Mutating a minibinder against an IPExxxVDY family protein

The target is an IPExxxVDY family protein from Flavobacteriaceae, or possibly one domain of it.

Target sequence: MLSHKLEFDDIDYYQLVAIHSSMEEYKMAYFLNKHLDLRLKRSHFDLDFNHGEIQALYPLFDFKEPENYRSYYLIKNKFKGSIKKVVSSGSLFIEEDMSSQITYLIPEYKEVDYFLKIEDDTEGEEQSIINKIAFIPQVITTYMVDINQLKSKNNLILD

Starting binder sequence: NYFTEEDEELIAKFLEILKRAEKNGEPVDIEEILNLMQKLDAMVALLIYMIVKEALESGEFDKLQKMSEEELIEKLEEKAEEVEKEDEQ

Computed backbone of the complex, before any changes:
Amino acid sequence: MLSHKLEFDDIDYYQLVAIHSSMEEYKMAYFLNKHLDLRLKRSHFDLDFNHGEIQALYPLFDFKEPENYRSYYLIKNKFKGSIKKVVSSGSLFIEEDMSSQITYLIPEYKEVDYFLKIEDDTEGEEQSIINKIAFIPQVITTYMVDINQLKSKNNLILD
Amino acid sequence: NYFTEEDEELIAKFLEILKRAEKNGEPVDIEEILNLMQKLDAMVALLIYMIVKEALESGEFDKLQKMSEEELIEKLEEKAEEVEKEDEQ
Repeated sequence: MLSHKLEFDDIDYYQLVAIHSSMEEYKMAYFLNKHLDLRLKRSHFDLDFNHGEIQALYPLFDFKEPENYRSYYLIKNKFKGSIKKVVSSGSLFIEEDMSSQITYLIPEYKEVDYFLKIEDDTEGEEQSIINKIAFIPQVITTYMVDINQLKSKNNLILD
Repeated sequence: NYFTEEDEELIAKFLEILKRAEKNGEPVDIEEILNLMQKLDAMVALLIYMIVKEALESGEFDKLQKMSEEELIEKLEEKAEEVEKEDEQ
């Protein structure tokens, strides 16, 4: 590719896969590793976002493919947070509960449980990637996201 | 045998972290657990996660902290069989 690929919008040149699955994040990572031949491991950092009164931590797994220099990031889109409350005072109540709220890293995709971000061009591989993920028994749906329509794009800057 | 020697060394370290916290009457050091999870093969990490989650939900974390390494390995192998069964469709 020549020079002037800076003439078009390539600052976020990546593919983004949406995955709807009730699997917990370590199980999701395990099956992606198995079906896509990856080595995702838990990142040193969660994605830390403040949603008003809730500090959300979105789990992140990563893998840098040595031969092609492609990077894979598995990102959980949902965080279930608690707002602690202290109940009561001289009565029968306890302080334990808390109202639970779900926050989203990418709120315009509330049905999505996980994103797989792939940094490097996967042109021509999109259907193969989707087919492999869809073959995982506990995956309900999966599809490629049109990143040009993504409103919360800055939330996926993982550097 | 699901586990390499390296896997078993890391599993033993996981158990050591739990036992140290119990002995000292302290909460488990979450940063130490997270650092360990980053070194684990994804299957071993998943199995440990499943066992911890189960113990916390059942209120039996104390029993987990008191397991021998042999008991923990056996429990992890049982979970491994369950996970492998889920992928067979």

All structures and outcomes here come from computed predictions, and no affinity has been measured.

Round 1. L34E replaces a leucine in binder helix 2 that has no steady contact with the target. Is the variant predicted to lose or gain affinity relative to the parent sequence, meaning the best design so far?

Result: It gains predicted affinity, and L34E is carried forward. Glu34 has no steady target contact either, so direct contacts do not explain the gain. The binder does shift its position on the target, which may contribute.

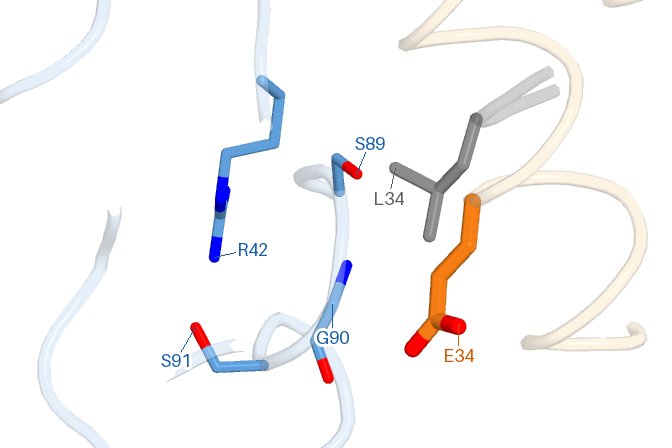
L34E near target Arg42, Ser89, Gly90 and Ser91, with the old side chain gray, the new one orange and the target's residues blue. Throughout, dashed lines are the polar contacts of just the one model drawn; the text follows the consensus of the predictions, so the two can differ.

Round 2. E34W changes the same position, swapping the unpartnered glutamate for tryptophan. Is this variant expected to retain less affinity than the parent sequence?

Result: No, it is predicted to hold more, and Trp34 is kept. It rests against target Arg42 and His44 and hydrogen-bonds to the backbone of His44. The large ring probably reaches a loop surface that neither leucine nor glutamate could hold.

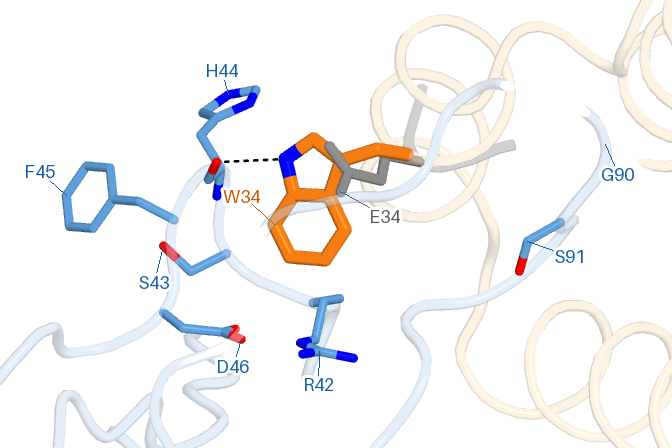
E34W beside target Arg42, Ser43, His44 and Asp46.

Round 3. A80Y puts tyrosine in binder helix 5, in place of an alanine with no lasting target contact. Does it strengthen or weaken the modelled complex?

Result: It strengthens the modelled complex and joins the parent sequence. Tyr80 only grazes target Tyr30, too little to account clearly for the gain. It might fill space at the edge of the interface or steady the binder's own helices.

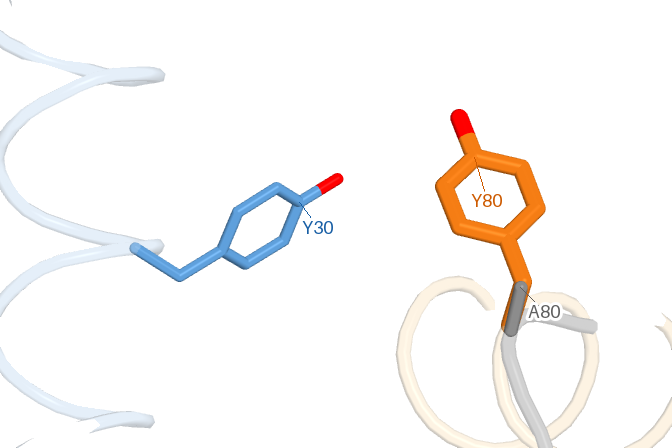
A80Y beside target Tyr30.

Round 4. A42I alters an alanine in binder helix 3 that just brushes target Asn33 and Leu40. Is this version predicted to bind better than the parent sequence?

Result: Yes, it is the better predicted binder, and Ile42 is kept. It nestles against target Tyr26, Ala29, Tyr30, Asn33 and Phe61. The branched side chain likely fills a mostly nonpolar hollow that alanine left open.

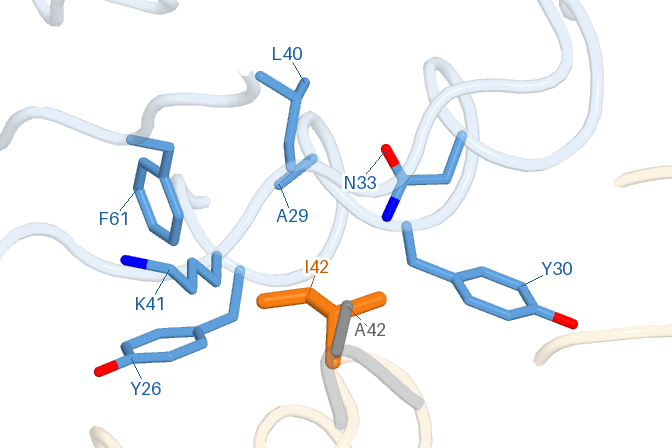
A42I among target Tyr26, Ala29, Tyr30, Asn33 and Phe61.

Round 5. Y49F removes the hydroxyl from a tyrosine in binder helix 3 that lies against target Glu24, Tyr26 and Phe93. Would you expect a stronger or weaker binder?

Result: Neither; predicted binding is comparable, so Tyr49 stays. Phenylalanine touches the same target residues, which suggests that the hydroxyl adds little in this parent sequence.

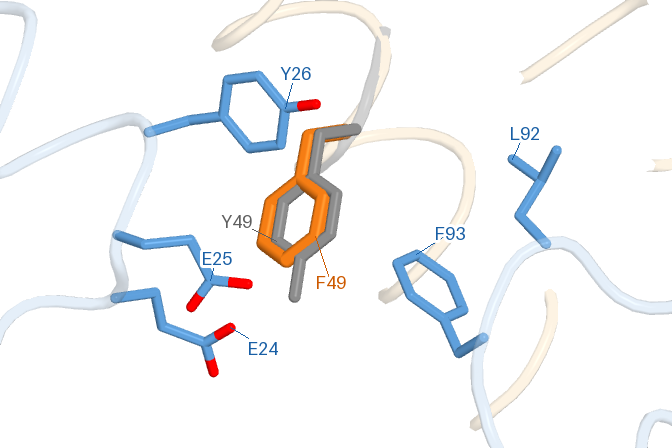
Y49F with target Glu24, Tyr26 and Phe93.

Round 6. E84D shortens a glutamate in binder helix 5 that hydrogen-bonds to target Tyr30 and forms a salt bridge with target Lys34. Does the variant lose or gain predicted affinity?

Result: The prediction shows neither gain nor loss, and Glu84 stays. Asp84 keeps the salt bridge but drops the hydrogen bond, while binder Trp34 loses touch with target Leu92. Neither lost contact appears essential.

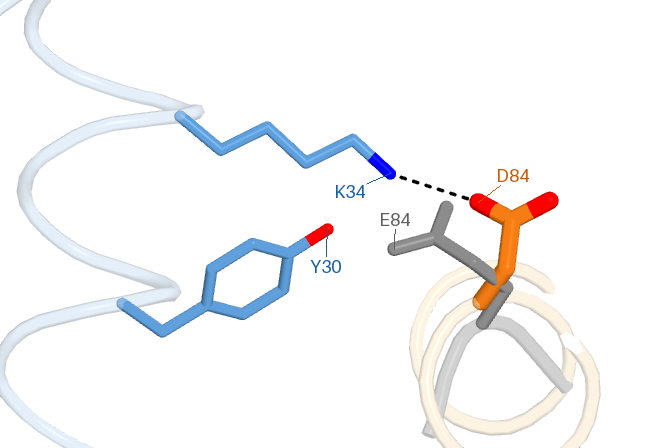
E84D with target Tyr30 and Lys34.

Round 7. V83E introduces a charge into binder helix 5, where valine sits against target Tyr30 and Phe31. Is the variant predicted to retain less affinity than the parent sequence?

Result: Yes, far less in the prediction, so Val83 stays. Glu83 forms a salt bridge with target Lys27 but gives up the packing on both rings. Elsewhere, binder Trp34 trades target Gly90 and Leu92 for Phe45 and Asp46, and binder Glu31 loses a hydrogen bond to target Ser88. The likely lesson is that a salt bridge cannot repay the cost of placing a charge against this aromatic patch.

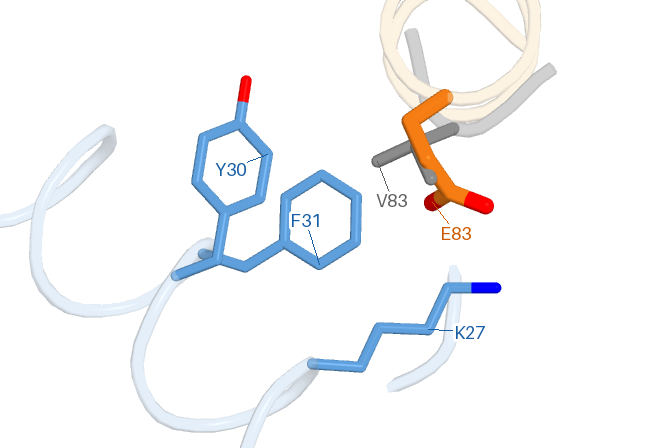
V83E with target Lys27, Tyr30 and Phe31.

Round 8. Y49L substitutes leucine for the binder tyrosine that contacts target Glu24, Tyr26 and Phe93. Does this strengthen or weaken the computed complex?

Result: It does neither in the model, and Tyr49 remains. Of those partners, Leu49 keeps only Tyr26. Binder Ile42 picks up target Lys41, while binder Glu31 lets go of target Ser88 and binder Trp34 of target Gly90 and Leu92. Since both phenylalanine and leucine are tolerated, a hydrophobic side chain that reaches target Tyr26 may be enough here.

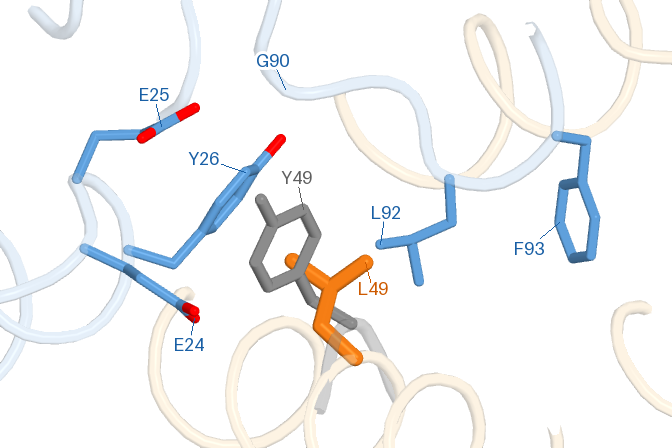
Y49L with target Glu24, Tyr26, Leu92 and Phe93.

Round 9. M50E replaces a methionine in binder helix 3 that makes only glancing contact with target Lys27. Is this version expected to bind better than the parent sequence?

Result: No, the two are predicted to be on par, and the mutation is set aside. Glu50 forms a salt bridge with target Lys27 but also sits near the like charge of target Glu24, so attraction and repulsion may cancel. Binder Glu31 and Trp34 shed the same contacts as in round 8.

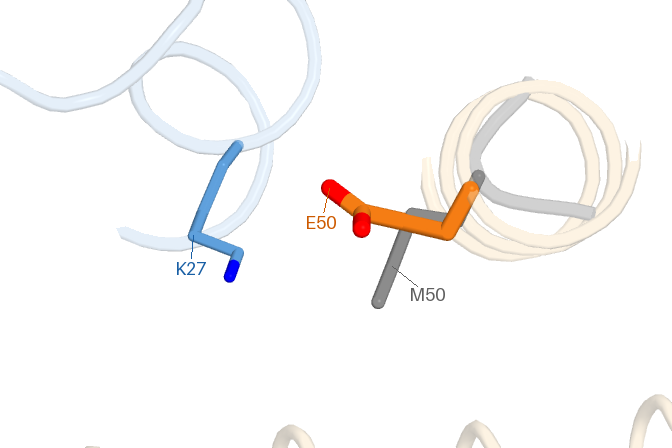
M50E beside target Lys27.

Round 10. A45Y enlarges an alanine in binder helix 3 that rests on target Tyr26. Would you expect the outcome to be a stronger or weaker binder?

Result: Much weaker in the prediction, so Ala45 stays. Tyr45 still touches target Tyr26 and even hydrogen-bonds to it. Binder Glu31 and Trp34 shed the same contacts as in rounds 8 and 9, but those losses were tolerated there and are unlikely to be the cause. More plausibly, the bulky ring keeps helix 3 from seating closely on the target.

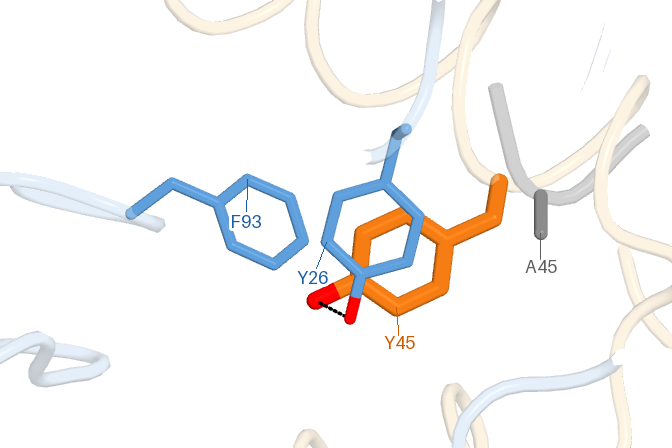
A45Y with target Tyr26 and Phe93.

Round 11. L46M+M50L changes two residues in binder helix 3. Leu46 lies on target Tyr26, Lys27 and Tyr30, and Met50 skims target Lys27. Is the variant predicted to lose or gain affinity?

Result: It gains predicted affinity, and both mutations are carried forward. Met46 keeps the leucine's partners, and Leu50 settles against target Glu24. Binder Ile33 now reaches target Leu92 and binder Tyr49 hydrogen-bonds to target Glu25, although binder Asp87 stops packing against target Lys34. The pair may improve the fit of the helix, but neither mutation can be credited alone.

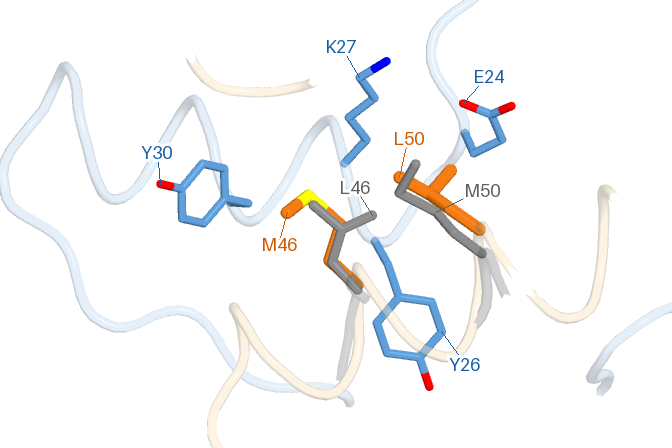
L46M+M50L with target Glu24, Tyr26, Lys27 and Tyr30.

Round 12. M46L+D87L alters binder helices 3 and 5. Met46 contacts target Tyr26, Lys27 and Tyr30. Asp87 touches target Phe31 and His35, hydrogen-bonds to that histidine and forms a salt bridge with target Lys34. Is the variant expected to retain less affinity than the parent sequence?

Result: Yes, it retains less predicted affinity, so Met46 and Asp87 stay. Leu46 has the same partners as methionine, while Leu87 leans on target Phe31 and Lys34 without either polar bond. Binder Glu86 gains contact with target Phe31, but binder Ile33 and Trp34 both lose target Leu92, and Trp34 also loses target Val87. The missing polar bonds are a plausible cause, though the return to Leu46 could also matter.

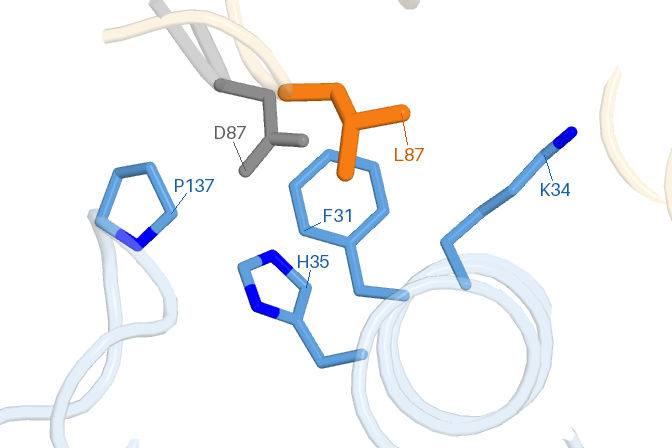
D87L with target Phe31, Lys34, His35 and Pro137.

Round 13. E86G removes a side chain in binder helix 5 that forms a salt bridge with target Lys27 and a hydrogen bond with target Gln138. Does it strengthen or weaken the modelled complex?

Result: It does neither in the prediction, and Glu86 is retained. Gly86 merely brushes target Pro137, while binder Ile33 loses target Leu92 and binder Val83 loses target Tyr30. The glutamate's bonds may be worth little because water competes for such partners at the rim of an interface.

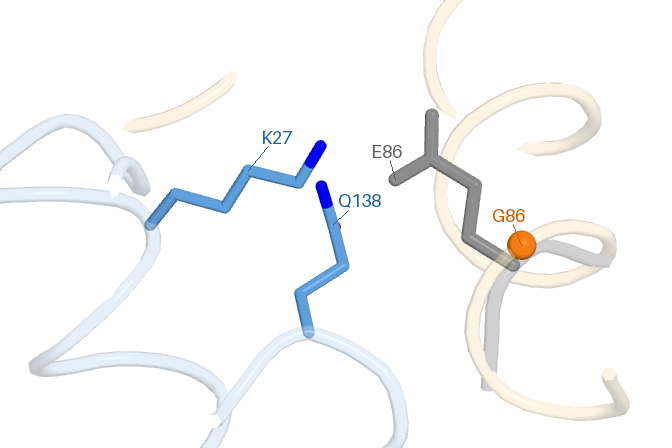
E86G with target Lys27 and Gln138.

Round 14. Q89W replaces the binder's C-terminal glutamine, which lightly touches target Pro137. Is this version predicted to bind better than the parent sequence?

Result: No, predicted binding is on par, and Gln89 stays. Trp89 lies against target Phe135 and Pro137 and hydrogen-bonds to the backbone of Phe135. A chain end is often mobile, which may be why these extra contacts bring no clear benefit.

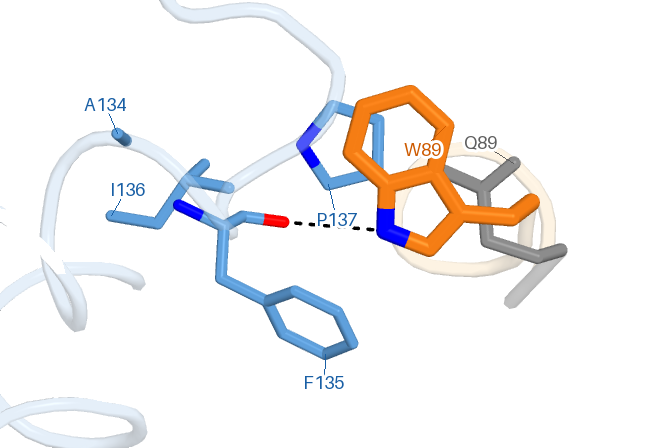
Q89W with target Phe135 and Pro137.

Round 15. E84A trims away the binder carboxylate that hydrogen-bonds to target Tyr30 and pairs with target Lys34. Would you expect a stronger or weaker binder?

Result: Neither; it is comparable in the prediction, and Glu84 remains. Ala84 has no steady target contact. Together with E84D, this suggests that both polar bonds are dispensable, perhaps because binder Asp87 also pairs with target Lys34.

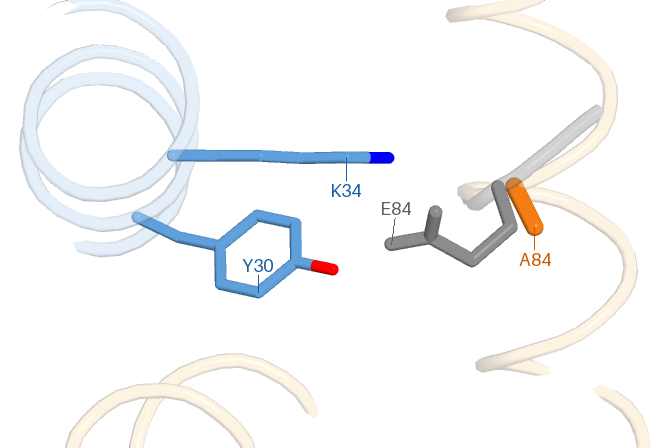
E84A with target Tyr30 and Lys34.

Round 16. V52F puts an aromatic ring in binder helix 3, where valine touches target Phe93. Does the variant lose or gain predicted affinity?

Result: There is neither gain nor loss in predicted affinity, so Val52 stays. Phe52 contacts the same target residue. Binder Trp34 gains target His44, but binder Ile30 and Trp34 lose target Val87, and binder Ile33 loses target Leu92. The larger side chain seems to rearrange nearby packing without improving it.

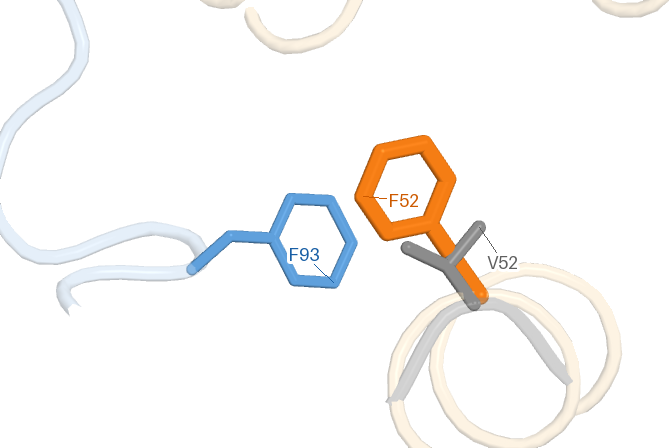
V52F beside target Phe93.

The best design is the one from round 11, which differs from the start by L34W+A42I+L46M+M50L+A80Y. It is predicted to bind far better than the starting binder, and its interface is modelled with confidence.

Final binder sequence: NYFTEEDEELIAKFLEILKRAEKNGEPVDIEEIWNLMQKLDIMVAMLIYLIVKEALESGEFDKLQKMSEEELIEKLEEKYEEVEKEDEQ

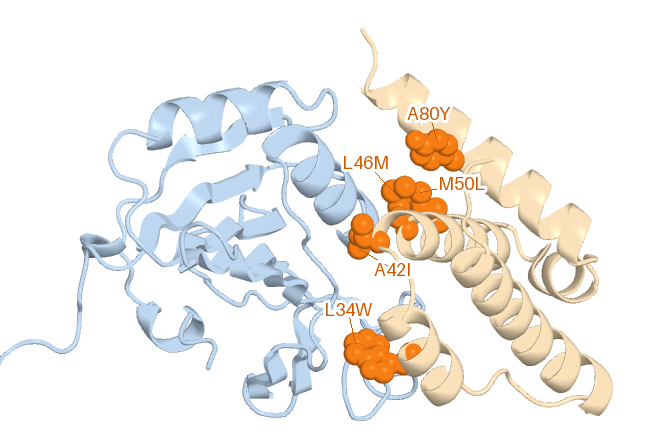
The whole final complex, with the target pale blue, the binder pale orange and the side chains that differ from the start as orange spheres.

The predictions favor a binder that covers target Tyr26, Tyr30 and Phe31 with nonpolar side chains of the right size. On the binder, that means isoleucine at 42 to fill the hollow by target Ala29 and Phe61, a small residue at 45, and a compact hydrophobe such as valine at 83. Met46 and Leu50 are favored as a pair, and position 49 accepts tyrosine, phenylalanine or leucine. Tyrosine is preferred to alanine at 80, for reasons the contacts leave unclear.

The predictions also favor a large aromatic residue at binder position 34. In the final model, this tryptophan lies against target Arg42 and the loop residues Val87, Ser89, Gly90 and Leu92, although its exact partners vary between designs.

Among the binder's polar residues, Asp87 seems worth keeping opposite target Lys34 and His35, with the caveat that it was never changed alone. Glu84 and Glu86 can each be replaced without a clear predicted cost, and extra bulk at 52 or 89 brings no clear predicted gain. The changes to avoid most are a negative charge at 83 and a bulky ring at 45: each adds a polar bond to the target, yet each sharply weakens predicted binding.